Mutations in a helical minibinder against a CRP/FNR family regulator

The site on this target, a CRP/FNR family transcriptional regulator (cyclic AMP receptor protein) from Halobacteroidaceae, posed a problem of mixed chemistry. Its helices presented a long hydrophobic surface, interrupted by polar side chains and bordered by both acidic and basic ones. A binder had to cover the greasy part while accommodating the charges around it. The starting design was a 63-residue minibinder with two helices. All structures and outcomes described here were computer predictions of binding, and none was measured.

Target sequence: MVKMDFLSKIPLFSDLSNSELKEIEKITMFKEEEADRILFFEDDAGDAIYLILDGMVKVSKISTSGREKTLAILEKGDFFGEMSLLDGGLRSATAQVLEDVELLSIHRQDFLQVLHSYPQIGSKVIAVLSRRLRETNRQLGNAHFKSVTERIKELLIKLAKEKGEKVKDGVLIKQYLTHHELANLAGTSRESMTRTLNKLQEAGWLKIKDKDLIIVEATINNL

Starting design: MDLKEKVEKFLKEAEEMVEEARKAFENGEDTDELPELVIKLMKLEEELTQLLFEYLMEEEEKQ

The predicted pose of the binder on its target:
């Protein structure tokens, strides 16, 4: 059960009054799901939109050859499943839990009503979508104009800025994604990711320790 | 204009529309533009995501 104090701390709802939060509570359902669980497949019917309270969800598509491509990694404050608003309830991608998640689900019709009733929520949804569009646009540009090594460096610097912890040798990125998943985000193969990470370590750009990555302090200072 | 430039122009326009709609809401005016903008952004996101997916699949097949 989700309490109003908890709802008020969620960025999407943070500007709502207590009376408005009570209305949101009525239309939301709390769910927990374990890592590796498939929440839905591309083209599944569905009419719920999910908001991530904690944990991580991978959004991906499968090629005709059966190869998976990760399109996004979503985390606390993100929502997904919103494409059901467009296509009569069909999911546009597969959603899989990467780290145990806590979710709120909202039925499609209730979400549409929320957008009409609470413009401040609509503006926050637009901010999330705009950030995603900019990231997708950046990835498309990287795939077209940047070398594999450049794309990998840029991805790692982004992760260091968003999730990194300052340590003695630089900035630590706790490994929560496999090399396969990192490769998909950078638009390359797992083998190329591993090879490039080893080359970057030999060059002193990063250190690899027990599956964790440390972006070397000198690298960070030149950013 | 290529697709990347079209997306950046649309995002700038979208941010301006959001600000105008927010001001209209504060003044008690009709705010139906925000839901429509959400739908437009979702459609554009799907189009870009499909293009990225297709591009990545082509690159993988060349490897």
């Amino acid at each position: 059960m989700v309490k109003m104090d908890f709802l008020s701390k969620i960025p999407l709802f943070s500007d709502l009054s207590n009376s408005e939060l009570k209305e949101i509570e009525k239309i939301t359902m709390f769910k927990e799901e374990e890592a590796d669980r498939i929440l839905f497949f591309e083209d599944d019917a569905g009419d719920a939109i999910y908001l991530i309270l904690d944990g991580m969800v991978k959004v991906s598509k499968i090629s005709t050859s059966g190869r998976e491509k990760t399109l996004a990694i979503l985390e606390k404050g993100d929502f997904f499943g919103e494409m059901s608003l467009l296509d009569g309830g069909l999911r546009s991608a597969t959603a899989q839990v990467l780290e145990d998640v806590e979710l709120l689900s909202i039925h499609r019709q209730d979400f549409l009503q929320v957008l009409h009733s609470y413009p401040q929520i609509g503006s926050k949804v637009i901010a999330v979508l705009s950030r995603r569009l900019r990231e997708t646009n950046r990835q498309l540009g990287n795939a077209h104009f940047k070398s594999v090594t450049e794309r990998i460096k840029e991805l790692l610097i982004k992760l260091a800025k968003e999730k990194g912890e300052k340590v003695k040798d630089g900035v630590l990125i706790k490994q929560y994604l496999t090399h396969h998943e990192l490769a998909n985000l950078a638009g390359t193969s797992r083998e190329s990711m591993t090879r490039t990470l080893n080359k970057l370590q030999e060059a002193g750009w990063l250190k690899i320790k027990d599956k964790d990555l440390i972006i070397v302090e000198a690298t960070i200072n030149n950013l | 204009m290529d697709l990347k430039e079209k997306v950046e122009k649309f995002l700038k326009e979208a941010e301006e529309m959001v600000e105008e709609a927010r001001k209209a809401f504060e003044n008690g005016e009709d705010t139906d533009e925000l839901p429509e903008l959400v739908i437009k952004l979702m459609k554009l996101e799907e189009e870009l995501t499909q293009l990225l997916f297709e591009y990545l699949m082509e690159e993988e097949e060349k490897q």

Each variant carried one mutation in the binder and was compared with the working design, the best one found up to that point.

1. The first mutation was Leu41 to Ala, in the binder's second helix, where leucine had rested against the target's Ile126, Leu129 and Leu133. The predicted effect was positive, and the variant became the working design. Alanine only grazed target Ile126 and Leu129, but the binder shifted position. Its Ala14, Val18 and Lys4 reached the target's Leu133, Ser130 and His144, respectively, while some contacts were lost, including a salt bridge from binder Glu15 to target Arg134. A small side chain probably let the helices settle into a better overall fit.

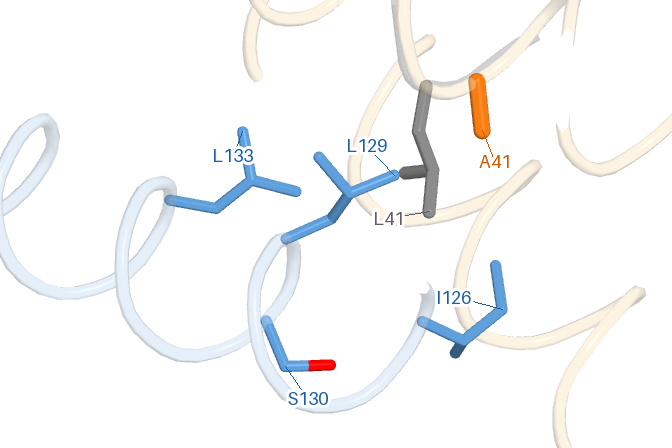
Leu41 to Ala beside target Ile126, Leu129, Ser130 and Leu133, with the old side chain in gray, the new one in orange and target residues in blue. In every panel, a dashed line is a polar contact in that particular model; a bond that most other predictions lack is treated as absent in the text.

2. The same position was changed again, Ala41 to Asp, replacing the methyl group that lightly touched target Ile126 and Leu129. This was predicted to be very harmful. Aspartate met target Leu129 and hydrogen-bonded to Ser130, including its backbone. The binder moved again, undoing the gains of its Lys4, Ala14 and Val18 and restoring the Glu15 salt bridge. The hydrogen bonds probably could not repay the cost of placing a charge in largely hydrophobic surroundings.

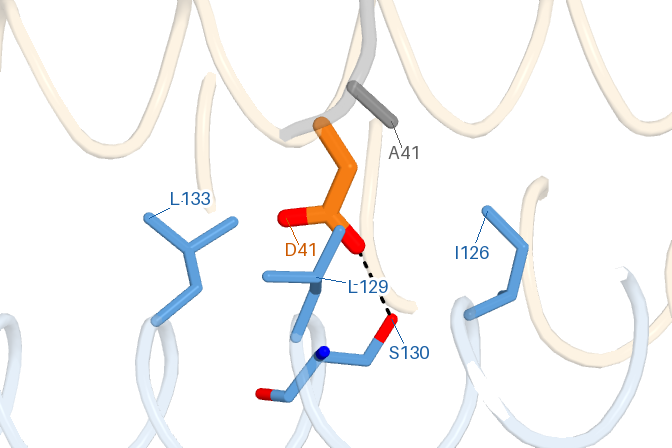
Ala41 to Asp, with target Ile126, Leu129, Ser130 and Leu133.

3. Glu54 to Ile altered a second-helix residue that had no consistent contact with the target. The predicted effect was neutral, and glutamate was retained. Isoleucine found no lasting partner either, so the added hydrophobic surface presumably had nothing to cover.

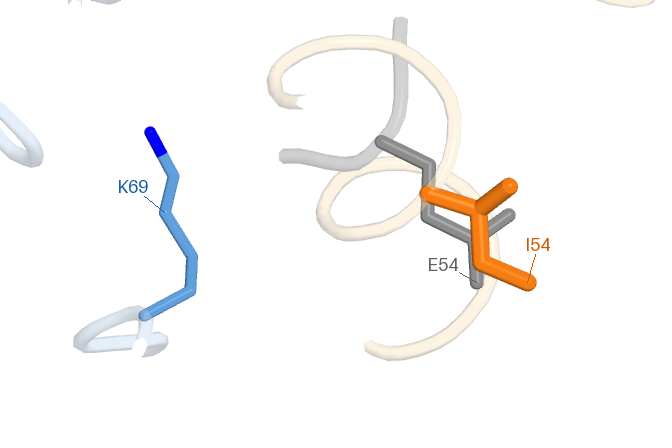
Glu54 to Ile, with target Lys69.

4. Lys43 to Glu reversed a charge in the second helix, where lysine lay against the target's Met83 and Leu86. The mutation was predicted to be harmful. Glutamate kept only the Leu86 contact, and binder Val18 slipped from target Ser130 and Leu133 toward Ile126. The nearby target Asp87 may have made this edge of the site less hospitable to an acid than to a base.

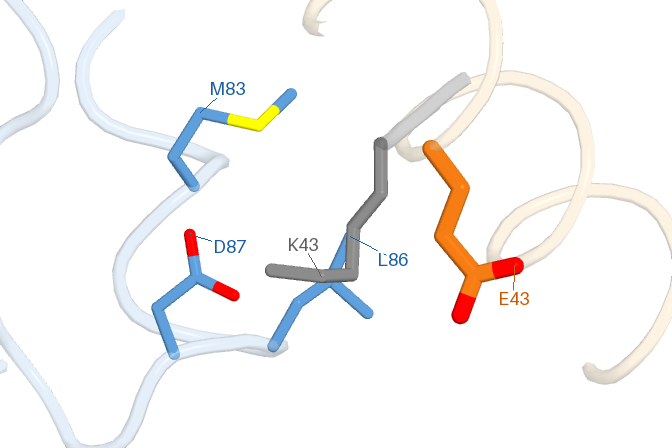
Lys43 to Glu, with target Met83, Leu86 and Asp87.

5. Ala41 to Gln put a longer, neutral polar group in place of the alanine that skimmed target Ile126 and Leu129. A strongly negative effect was predicted. No reliable binding arrangement emerged, so new contacts could not be assigned. Together with the leucine and aspartate results, this suggested that the position preferred a small side chain and was especially intolerant of polar ones.

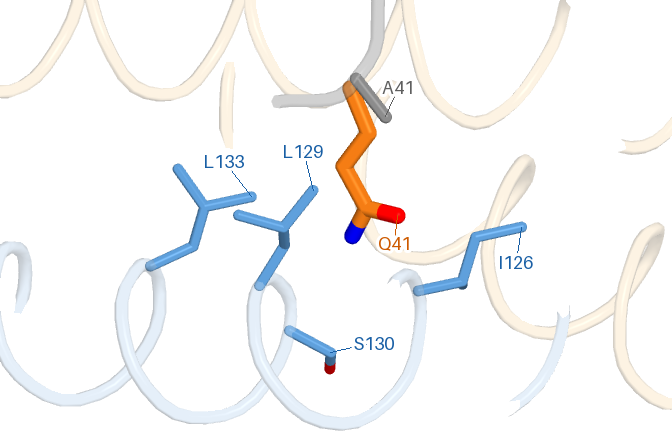
Ala41 to Gln, with target Ile126, Leu129, Ser130 and Leu133.

6. Glu46 to Tyr replaced a second-helix acid that touched the target's Met83, hydrogen-bonded to Ser92 and sat near the like-charged Glu82. The change was predicted to be harmless, though without benefit, and was not adopted. Tyrosine leaned on target Met83 and Ser92. Relief from charge repulsion may have offset the lost hydrogen bond, or neither may have mattered much.

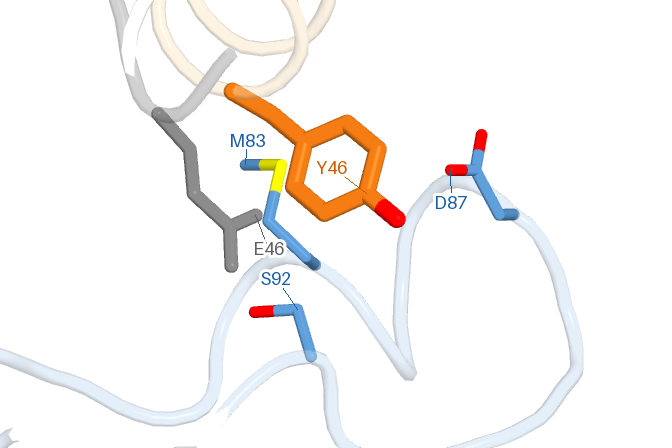
Glu46 to Tyr, with target Met83, Asp87 and Ser92.

7. Phe25 to Val removed a first-helix aromatic ring that spanned the target's Pro119, Gly122, Ser123 and Ile126. Here the predicted effect was large and negative. Valine made only glancing contact with target Pro119 and Ser123, and new contacts elsewhere did not compensate. Glycine and serine leave room on a helix surface for a broad ring, and valine was probably too short to fill it.

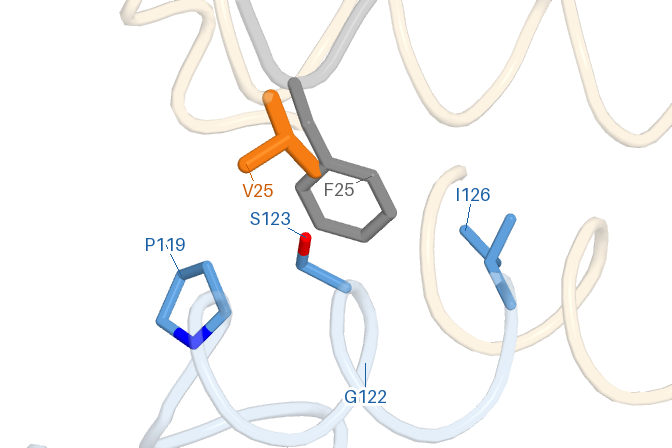
Phe25 to Val, with target Pro119, Gly122, Ser123 and Ile126.

8. Leu48 to Phe enlarged a second-helix residue that rested on the target's Thr136. This variant was predicted to be very harmful to binding. The ring touched target Leu133 as well as Thr136, but binder Leu52, a turn further along, lost contact with target Gln139. The rigid ring may have crowded a closely fitted stretch, outweighing its extra reach.

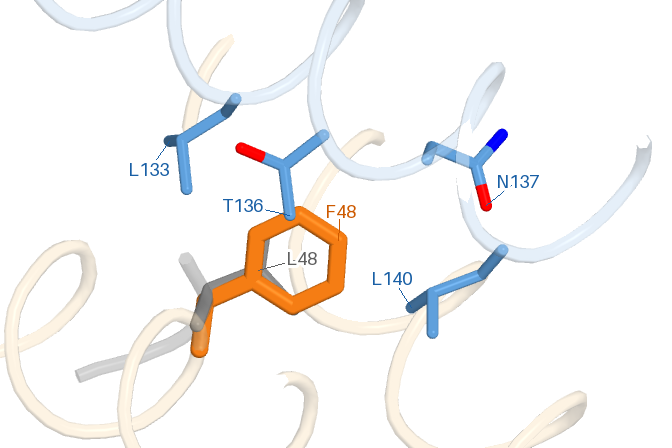
Leu48 to Phe, with target Leu133, Thr136, Asn137 and Leu140.

9. Leu52 to Ile changed the shape, but not the size, of a second-helix side chain nestled against the target's Thr136, Gln139 and Leu140. The predicted effect was strongly negative. Isoleucine kept target Thr136 and Leu140 but no longer reached Gln139. Branching next to the backbone probably fitted this spot less well, although the change in contacts was modest for so large an effect.

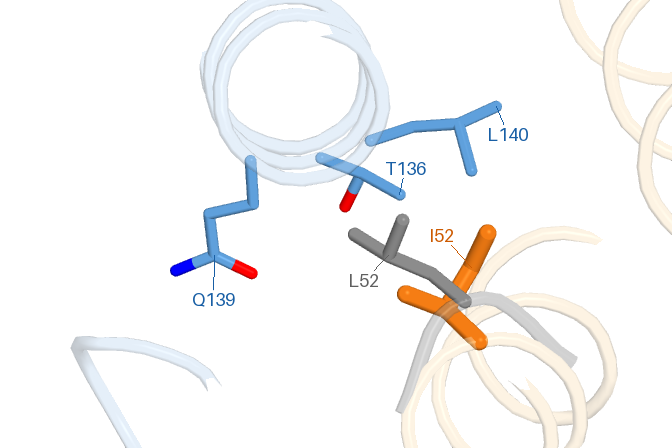
Leu52 to Ile, with target Thr136, Gln139 and Leu140.

10. Glu60 to Lys reversed the charge near the end of the second helix, where glutamate hydrogen-bonded to the target's Ser192. The reversal was predicted to be very harmful. Lysine instead touched target Thr188 and hydrogen-bonded to its backbone. The likely difficulty was electrostatic, since target Arg67 and Arg195 lay nearby, and Glu60 had formed salt bridges with target Arg67 and Lys69 in the starting design.

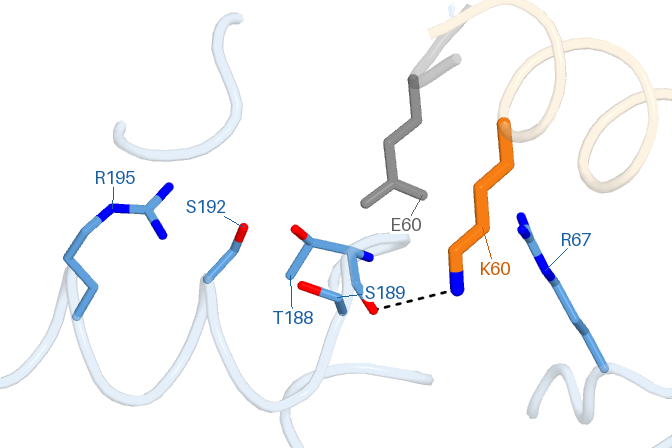
Glu60 to Lys, with target Arg67, Thr188, Ser189, Ser192 and Arg195.

11. Phe53 to Leu replaced a second-helix ring that lay on Leu71, in a strand of the target. The predicted effect was negligible, so phenylalanine stayed. Leucine preserved the same contact, suggesting that a sizeable hydrophobic group sufficed and did not need to be aromatic.

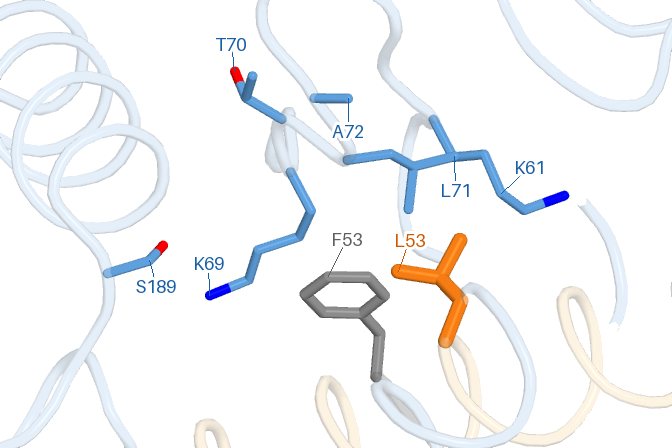
Phe53 to Leu, with target Lys61, Lys69, Leu71 and Ser189.

12. Glu46 to Asn returned to the acid that touched target Met83, hydrogen-bonded to Ser92 and lay close to Glu82. This was predicted to be neither helpful nor harmful, and the working design was unchanged. Asparagine retained only the Met83 contact. With glutamate, tyrosine and asparagine performing alike, the position appeared tolerant of both size and charge.

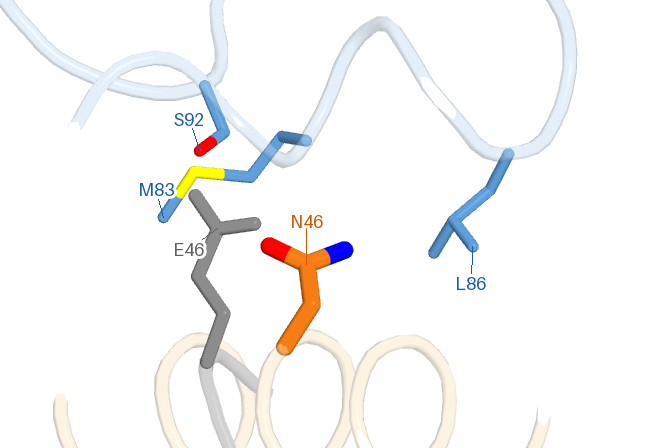
Glu46 to Asn, with target Met83, Leu86 and Ser92.

13. Lys4 to Tyr changed a residue near the start of the first helix that touched the target's His144. The mutation was predicted to be very helpful, and it joined Ala41 in the working design. Tyrosine contacted target Leu140 as well as His144. Elsewhere, binder Glu36 and Gln50 gained hydrogen bonds to target His116 and Lys61, respectively, and binder Glu60 formed a salt bridge with target Lys69. The ring probably covered this hydrophobic end of the site better than a flexible, charged lysine, and may have steadied the whole binder.

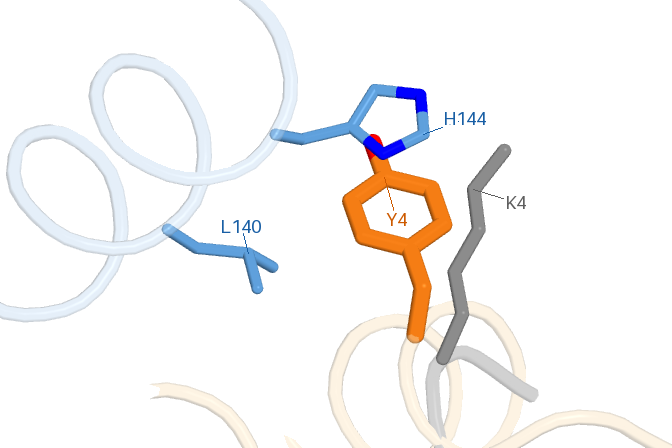
Lys4 to Tyr, with target Leu140 and His144.

14. Phe25 to Tyr added a hydroxyl to the ring lying across target Pro119, Gly122, Ser123 and Ile126. The predicted effect was sharply negative. Tyrosine kept target Pro119 and Ser123 but left Gly122 and Ile126, and the hydrogen bond from binder Glu36 to target His116 disappeared. The hydroxyl, with no evident partner, may have prevented the ring from seating properly. Given the valine result, the patch seemed to need a side chain that was both large and nonpolar.

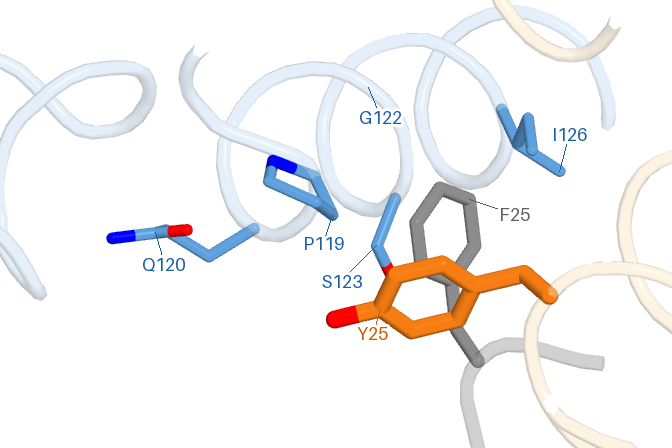
Phe25 to Tyr, with target Pro119, Gly122, Ser123 and Ile126.

15. Pro35 to Ala altered a residue early in the second helix that touched the target's Leu115 and His116. The substitution was predicted to be harmless but no improvement, and proline was kept. Alanine maintained the same contacts, so either compact side chain apparently served. Binder Asp32 gained a hydrogen bond to target His116, while binder Phe25 lost target Gly122 and Ile126. That loss was tolerated here, so it was unlikely to be the whole explanation for the Tyr25 result.

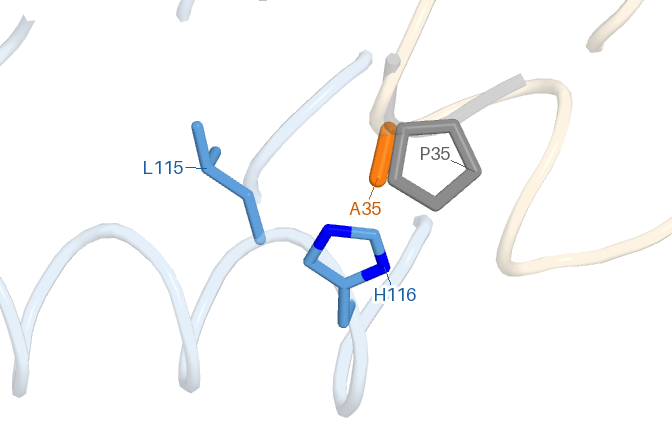
Pro35 to Ala, with target Leu115 and His116.

16. Glu45 to Arg replaced a second-helix acid that touched the target's Leu129 and formed a salt bridge with Arg132, despite lying near the acidic Glu82. A large negative effect was predicted. Arginine reversed the arrangement, pairing with target Glu82 while pressing against the like-charged Arg132, and it lost the Leu129 contact. The salt bridges were evidently not interchangeable, perhaps because the shorter glutamate both neutralized Arg132 and fitted better beside Leu129.

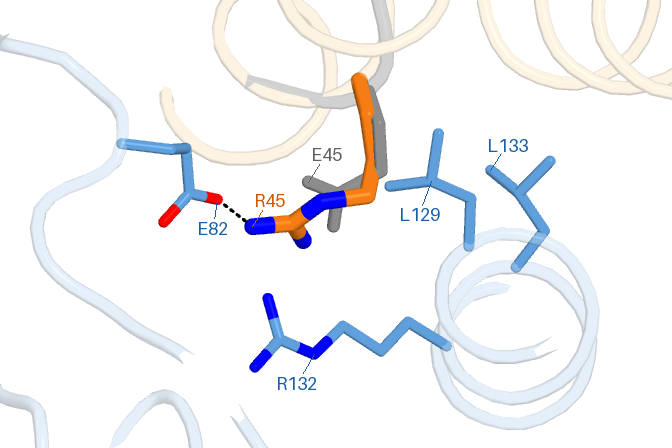
Glu45 to Arg, with target Glu82, Leu129, Arg132 and Leu133.

17. Ala14 to Trp introduced a bulky ring into the first helix, where alanine touched the target's Leu133. This was predicted to be very harmful. Tryptophan reached target Ser130 and Leu133, but binder Val18 lost those same partners and binder Phe25 lost target Ile126. Binder Glu5 also came near the like-charged target Glu191. The ring probably acted as a wedge, displacing a helix that had fitted closely.

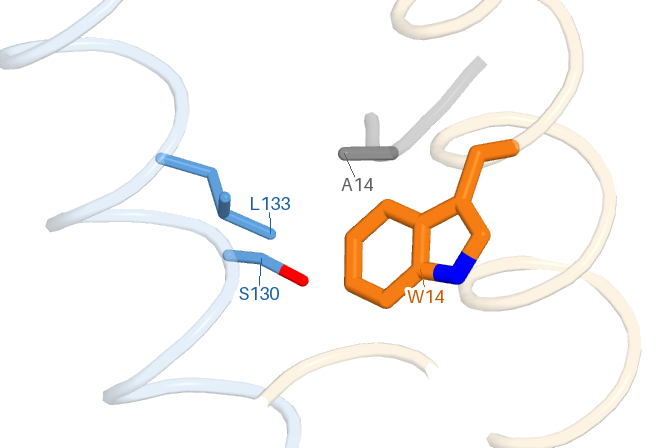
Ala14 to Trp, with the earlier binder overlaid on the new pose and target Ser130 and Leu133 shown.

The best design overall was variant 13, which carried Leu41 to Ala and Lys4 to Tyr. It was predicted to bind far better than the starting design, and its interface was modelled with confidence.

Final design: MDLYEKVEKFLKEAEEMVEEARKAFENGEDTDELPELVIKAMKLEEELTQLLFEYLMEEEEKQ

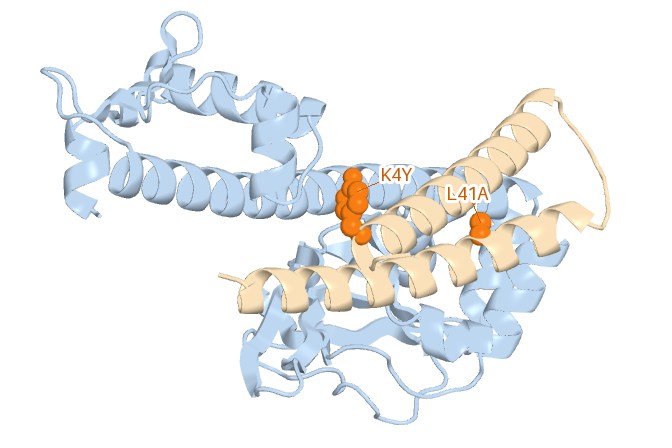
The whole final complex, with the target in pale blue, the binder in pale orange and side chains that differ from the start as orange spheres.

Taken together, the predictions favored small residues at binder positions 14 and 41, facing the target helix around Ile126, Leu129 and Leu133, and aromatic rings toward either end of that surface. These were phenylalanine at binder position 25, over target Pro119 and Gly122, and tyrosine at position 4, against target Leu140 and His144. Between them, leucine was preferred at binder positions 48 and 52, near target Thr136. Binder Val38, Met42 and Tyr55 also lay in the modelled interface but were not varied.

The favored charges were glutamate at binder position 45 for target Arg132, glutamate at 60 near target Lys69, and lysine at 43, which paired with target Asp87 in the final model. Binder positions 35, 46, 53 and 54 tolerated the substitutions tried. The predictions argued against reversing those charges, placing polar groups at 41, adding bulk at 14 or 48, moving the branch point at 52, and shrinking or hydroxylating the ring at 25, even when the new side chain offered a fresh contact.